Nanobody mutations at the interface with ribonuclease P protein component

The target is ribonuclease P protein component: MRVRSGKHFERAYRQGSRARAEQLLVVAMENGLGTTRLGLSVGKRIWKHAHRRNRVRRVFREAFRLTYQDLPEGVDLILIPASSQLEPDLEQVKRELVMLAHKAHQRLLQKQAESEDPA

The starting nanobody, numbered sequentially rather than by an antibody scheme: QVKLQESGGGLVQPGESLTLSCAVSVRTSTMEMMGWYRQAPGKQREMVASILNSGFTVYLDSVKGRFTVSRDNTKNTVKLQMNSLKPEDTAIYYCNADREIRGRDYHYWGQGTQVTVSS

Structure prediction before any mutation:
């Protein structure tokens, strides 16, 4: 499942919670759906060589597909390369995705609990 | 000033066990994620096991069922129990921890400890 709207990316960046590791940065936001959705932020402005850009996107999509059952439910996850020169390793991206998605989701839930705590 | 110091590495036979320990110079209750990476000769460093402050864990597929990561915030340690060791587990093992301070992520690394499983 993929996030396709630029307004969704902008909202997630502004309101979501983030976590970063060696190859991957993950932004998480609740989506109110029964599914978890993928967004990719691998743009031409930073990633000028199409074959490198497409390889990063392909590895990130494959990692999401292979780990879907281990991800937090009902979130939008925006995956961002940790550097503009990333040579992605599928197995490392898979592990980072699962850990970072849960870390970002934990931060998001904590932020929501703080805003809903009765004074 | 955060210092991570690994111990417990060594030379073992296939099928044997080792316990790696990492002493952290600050309260580990402030660390959102702690864990272990490894780097074998000629290979990229890879995440082996990670544990969130919540207790959630992620493992490299090839070590699932054999390795167990744990953290003890009263002793400020993170440990890796490594059972049924194989020659392909031979690597330098690095302790890792991270935390967020005022919206910024800080990552800390130990110097590494060698684990050698004779073939």
């Amino acid at each position: 499942m993929r996030v396709r709207s630029g307004k969704h990316f902008e909202r997630a960046y502004r309101q979501g919670s983030r976590a970063r590791a060696e190859q991957l940065l993950v932004v998480a936001m609740e989506n109110g759906l029964g599914t978890t959705r993928l967004g990719l932020s691998v743009g031409k402005r930073i990633w000028k060589h199409a074959h490198r850009r497409n390889r990063v996107r392909r590895v990130f999509r494959e990692a999401f597909r292979l780990t879907y059952q281990d991800l937090p439910e009902g979130v939008d996850l925006i995956l961002i390369p940790a550097s503009s020169q990333l040579e992605p390793d599928l197995e490392q991206v898979k592990r980072e995705l699962v850990m970072l998605a849960h870390k970002a989701h934990q931060r998001l839930l904590q932020k929501q609990a703080e805003s809903e705590d009765p004074a | 000033q955060v210092k991570l110091q690994e111990s417990g590495g060594g030379l073992v036979q296939p099928g044997e066990s080792l316990t790696l320990s990492c002493a952290v110079s600050v309260r580990t209750s402030t660390m959102e994620m702690m864990g272990w990476y490894r780097q074998a000769p000629g290979k990229q460093r890879e995440m082996v096991a990670s544990i969130l402050n919540s207790g959630f864990t992620v493992y490299l597929d090839s070590v699932k069922g054999r390795f167990t990561v744990s953290r003890d915030n009263t002793k400020n340690t993170v440990k890796l129990q490594m059972n049924s060791l194989k020659p392909e587990d031979t690597a330098i093992y690095y302790c890792n921890a991270d935390r967020e301070i005022r919206g910024r992520d800080y990552h800390y690394w130990g110097q590494g400890t060698q684990v050698t499983v004779s073939s």

All structures and effects here are computed, with each outcome judged at the predicted binding interface rather than measured.

Round 1 makes L52N in the nanobody's CDR2, which is expected to reduce affinity sharply. Leu52 rests against Met99, His102 and Lys103 on a target helix, whereas the Asn variant cannot be placed on the target with confidence. A polar amide is probably a poor substitute for leucine against methionine and the hydrocarbon part of lysine.

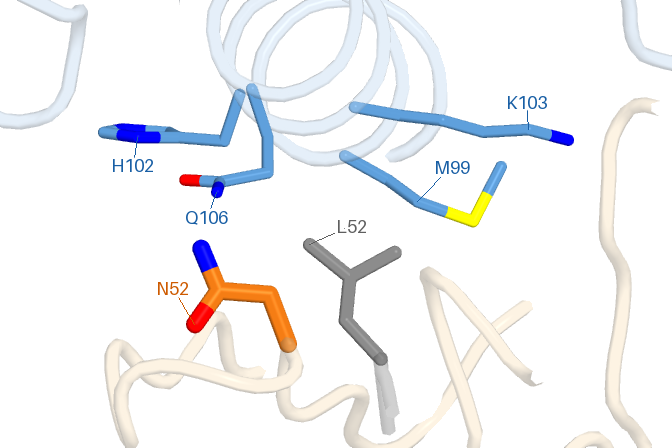
L52N beside target Met99, His102, Lys103 and Gln106, with the old side chain gray, the new one orange and target residues blue. Each close-up shows one of several predicted models, with close polar atoms joined by dashes; the text goes by what most predictions agree on, which may be fewer bonds.

Round 2 returns to the starting design with L52Y+F56Y, and a large reduction in affinity is expected. The original Phe56, also in CDR2, covers target Val98, Met99 and His102. With both tyrosines, no reliable binding arrangement emerges. Added bulk or hydroxyls may suit this largely nonpolar patch badly, but the two mutations cannot be separated.

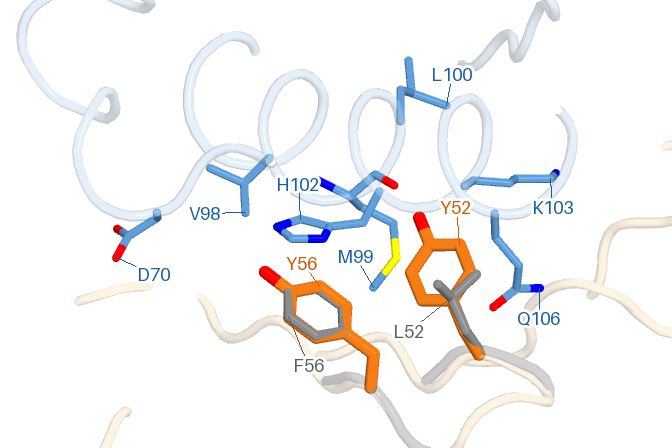
L52Y+F56Y overlaid on the earlier pose, near target Val98, Met99, His102 and Lys103.

In round 3, E32D+I51T is expected to enhance affinity greatly. In CDR1, Glu32 lies against target Lys103 and Arg107 and forms a salt bridge with the latter, while the shorter Asp keeps only the Lys103 contact. CDR2 position 51 just grazes target Met99 either way. Framework Met47 gains a backbone hydrogen bond to target Gln92, so the nanobody may sit better overall, though the local contacts don't explain the gain. This becomes the best design so far.

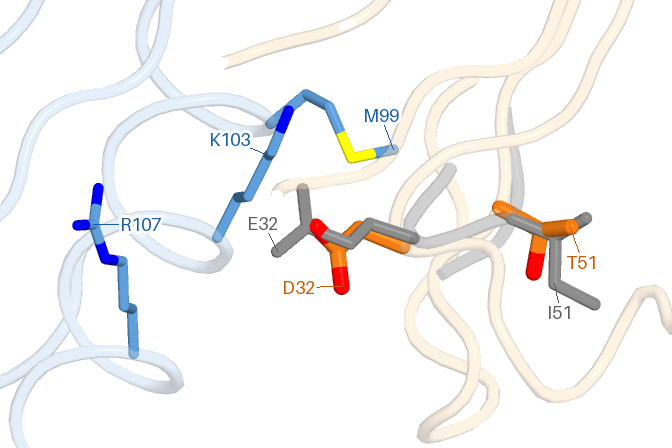
E32D+I51T with target Met99, Lys103 and Arg107.

Round 4 adds S50R+L52F to that design and is expected to reduce affinity substantially. Ser50 in CDR2 only brushes target Met99, next to where Leu52 packs, and the variant has no trustworthy docked position. Both replacements are bigger, and Arg brings positive charge toward a helix already rich in it, so crowding or repulsion could be responsible.

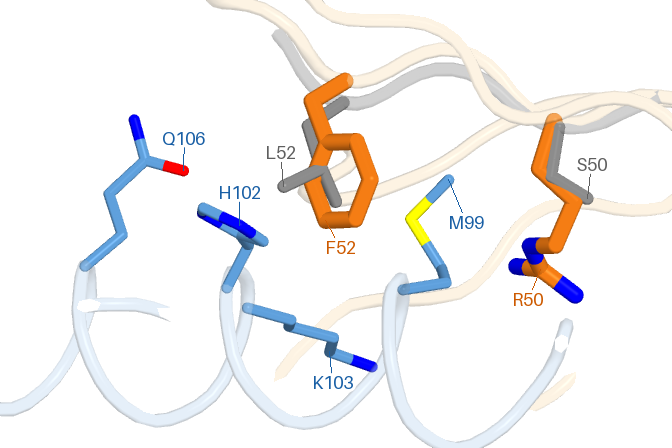
S50R+L52F overlaid on the earlier pose, near target Met99, His102, Lys103 and Gln106.

A steep reduction in affinity is also expected from T57P in round 5. Thr57 in CDR2 has only marginal contact with target Met99, yet the Pro variant's placement is uncertain. Proline removes a backbone NH and restricts the chain's shape, which may disturb the neighbors that do the packing, nanobody Phe56 and Val58.

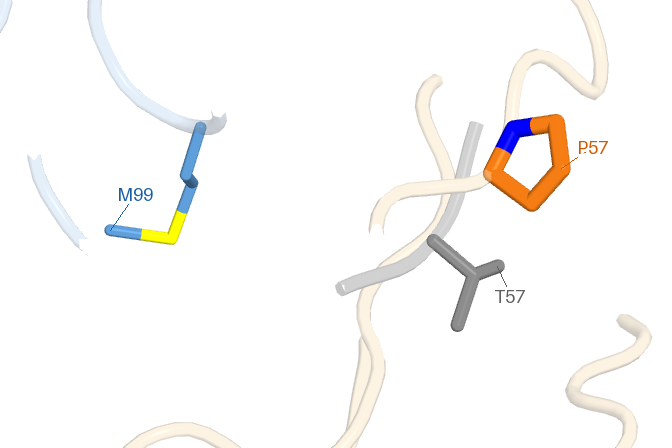
T57P with target Met99.

Round 6, T51I+L52I, is expected to reduce affinity. The restored Ile51 makes no consistent contact, while Ile52 meets the same target residues as Leu: Met99, His102 and Lys103. Nanobody Ser54 now leans on target Gln106, but the framework loses the Met47 bond to Gln92, along with Tyr37 packing and an Arg45 salt bridge at target Glu22. Small CDR2 changes seem able to shift distant contacts.

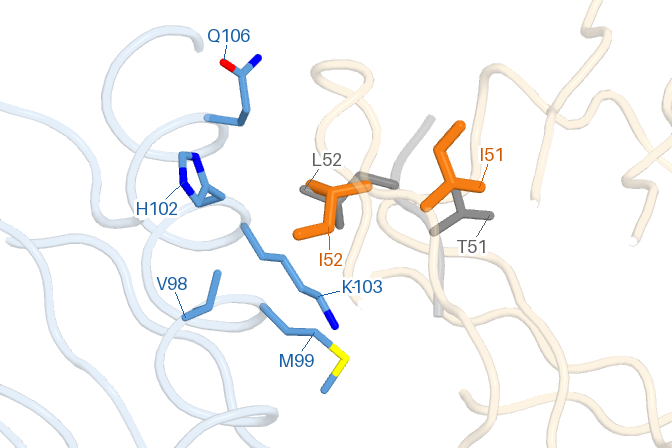
T51I+L52I with target Val98, Met99, His102, Lys103 and Gln106.

For L52M+S54K in round 7, the expectation is much reduced affinity. Met52 keeps target His102 but trades Met99 and Lys103 for Gln106, and Lys54 loses serine's faint contact with Gln106. Nanobody Met47 picks up Met99 but gives up its backbone bonds to target Gln92 and Arg95, and Tyr37 leaves Glu22. Those framework losses may matter as much as the local ones.

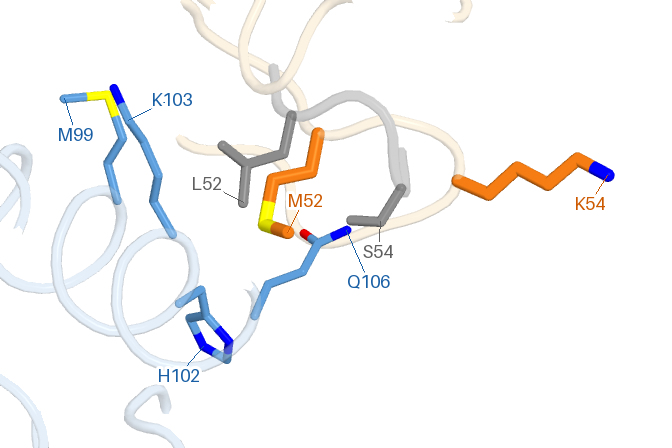
L52M+S54K with target Met99, His102, Lys103 and Gln106.

Round 8 tries Y59K+G103R, which is expected to reduce affinity. CDR2 position 59 skims target Arg95 before and after. In CDR3, Gly103 has no stable contact, and its Arg replacement lands near target Lys111, where like charges probably repel. The Met47 bond to target Gln92 and Leu52 packing on target Met99 also disappear. The round 3 design remains the best so far.

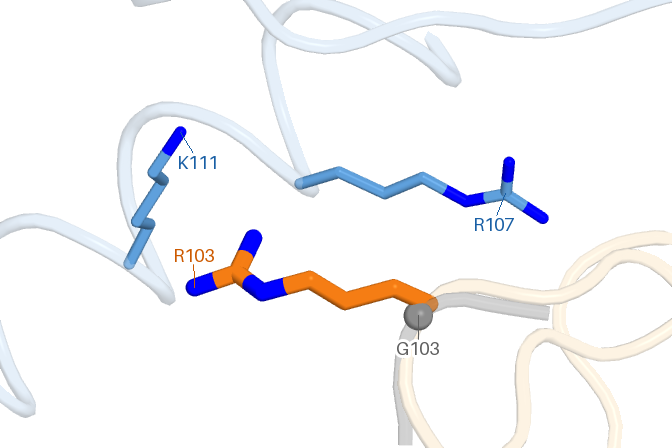
G103R with target Arg107 and Lys111.

With F56L in round 9, affinity is expected to be enhanced. Phe56 contacts target Val98 and His102 in the best design so far, while Leu contacts Met99 and His102. The smaller, more flexible side chain stays hydrophobic and may fit around the methionine better than a flat ring. Leu56 is carried forward.

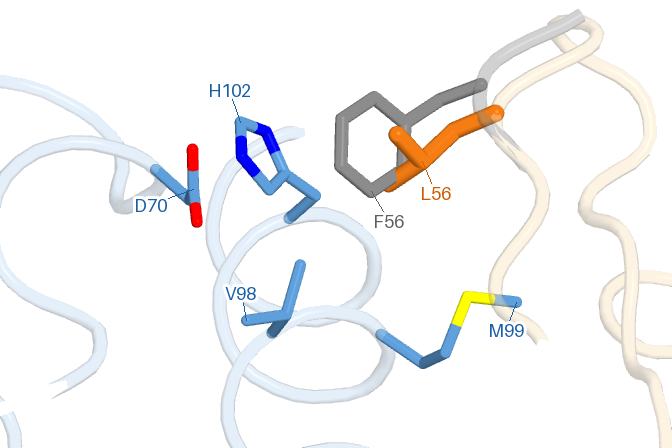
F56L with target Val98, Met99 and His102.

Round 10 combines D32Y+R104G and is expected to enhance affinity. Asp32, which by now touches target Lys103 and forms a salt bridge with Arg107, gives way to a ring lying against both long side chains. In CDR3, Arg104 has no lasting contact, and Gly just reaches Arg107.

Nanobody Leu52 slips off target Met99, but Asn53 gains a hydrogen bond to target Gln106, Gly103 a backbone bond to Arg107, and Asp105 a salt bridge to Lys103. Aromatic packing and a more flexible, less positive CDR3 could both contribute. The pair joins the best design so far.

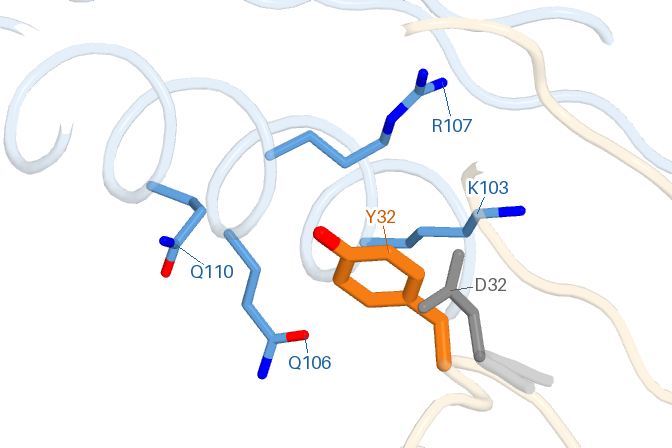
D32Y with target Lys103, Gln106, Arg107 and Gln110.

Round 11 introduces Y59Q+G103A, expected to reduce affinity severely. Tyr59 hardly meets target Arg95, while Gly103 supplies the backbone bond to target Arg107, and the variant yields no dependable complex. The loop may need a backbone shape that glycine allows, or Tyr59 may support the fold. As in round 8, both positions change together, leaving the cause open.

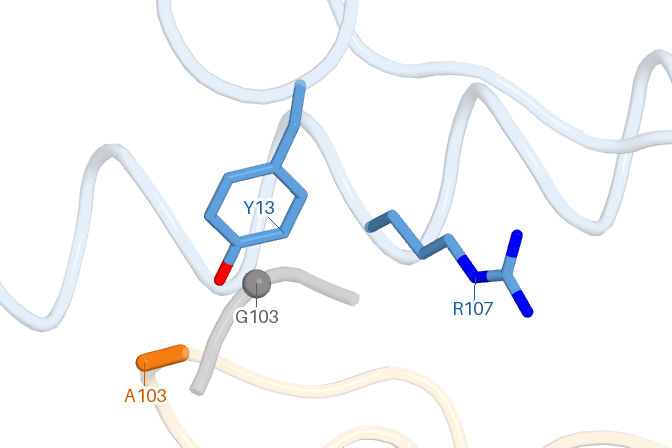
G103A with target Tyr13 and Arg107.

Y32F, in round 12, is expected to reduce affinity markedly. Tyr32 lies on target Lys103 and Arg107, but Phe leaves Arg107 and sits against His102, Lys103 and Gln106. In the framework, Tyr37 loses target Glu22, and Met47 loses its Gln92 bond and Glu96 packing. Only a hydroxyl is removed, so a polar tip, which Glu and Asp also have, may help position this residue.

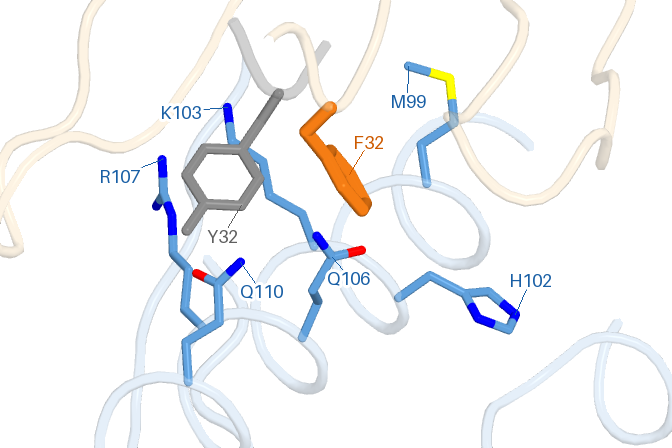
Y32F with target His102, Lys103, Gln106 and Arg107.

In round 13, L56G brings a large expected reduction in affinity. Leu56 covers target Met99 and His102, and without it the nanobody's position is no longer confidently predicted. Glycine offers no side chain to pack and may loosen CDR2, so the gain from Phe to Leu does not mean that smaller is always better.

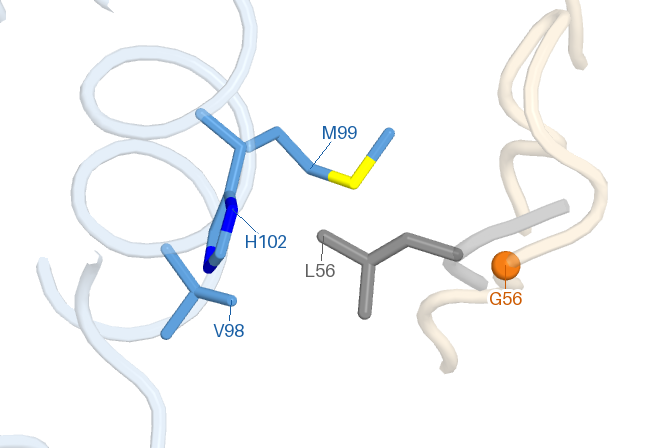
L56G overlaid on the earlier pose, near target Val98, Met99 and His102.

Round 14 makes D105Q in CDR3, and affinity is expected to be greatly reduced. The Asp105 salt bridge to target Lys103 becomes a neutral hydrogen bond, and nanobody Met47 stops packing against target Glu96. Gln still reaches the lysine, which suggests that the negative charge matters, although its extra length may also play a part.

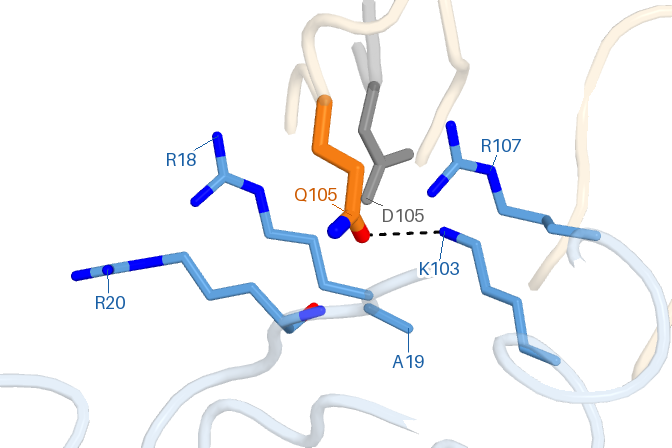
D105Q with target Arg20, Lys103 and Arg107.

The pair L56I+D105G in round 15 is expected to reduce affinity heavily. Ile56 keeps target His102 but loses Met99, which nanobody Leu52 picks up. Gly105 has no steady contact in place of the Lys103 salt bridge, and the Gly103 backbone bond to target Arg107 goes too. The missing charge is a plausible cause, but isoleucine's branching near the backbone may also hurt.

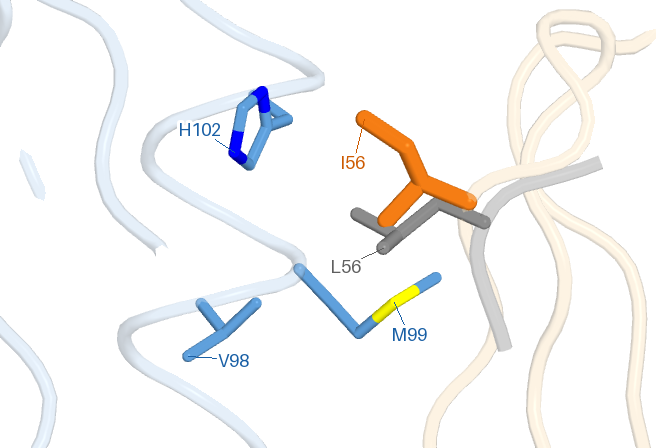
L56I with target Val98, Met99 and His102.

Round 16 uses L56I+D105N, again with a strong expected reduction in affinity. Ile56 holds only target His102, and Leu52 regains Met99. Asn105, close to Asp in size, forms a hydrogen bond to target Lys103 instead of a salt bridge. Nanobody Gly103 loses its Arg107 bond, and Tyr37 and Trp109 both leave target Glu22. This fits a need for charge at 105, though Ile56 is never tested alone.

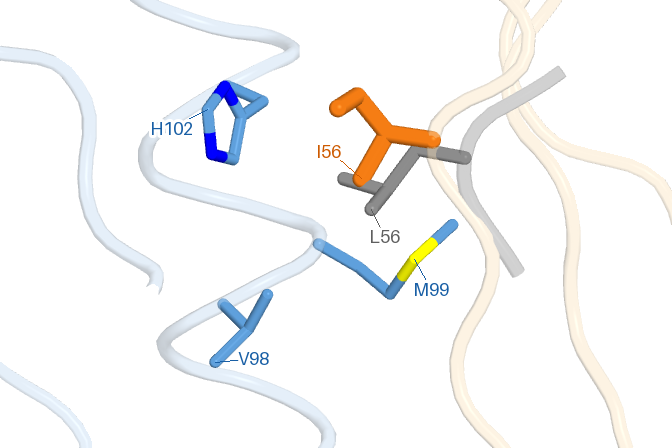
L56I with target Val98, Met99 and His102.

The best design overall comes from round 10 and carries E32Y+I51T+F56L+R104G. Its interface is confidently predicted, and it is expected to enhance affinity greatly over the start.

Its sequence is: QVKLQESGGGLVQPGESLTLSCAVSVRTSTMYMMGWYRQAPGKQREMVASTLNSGLTVYLDSVKGRFTVSRDNTKNTVKLQMNSLKPEDTAIYYCNADREIRGGDYHYWGQGTQVTVSS

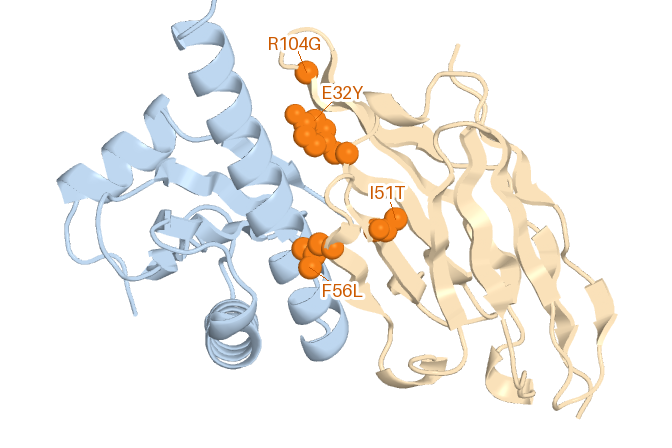
The final complex, with the target pale blue, the nanobody pale orange and side chains that differ from the start as orange spheres.

The predictions favor a binder that follows the target helix from Gln92 to Arg107. In the middle, around Val98, Met99 and His102, they favor medium-sized hydrophobic side chains: nanobody Leu52 and Leu56, supported by Met33 and Val58. At the positively charged end, target Lys103 and Arg107 suit Tyr32 packing and salt bridges from Asp98, Glu100 and Asp105. The Gly103 backbone and Asn53 add hydrogen bonds to Arg107 and Gln106.

The framework holds the other end, with the Met47 backbone bonding to target Gln92 and Arg95, and Tyr37, Arg45 and Trp109 meeting target Glu22. Thr51 and Gly104 are worth keeping, though neither is tested alone.

In the nanobody, the predictions argue against Asn52, Gly56, Pro57, Phe32 and a neutral residue at 105. With less certainty, because the evidence comes from paired mutations, they also disfavor aromatics at 52, replacing Gly103 and adding positive charge near this helix.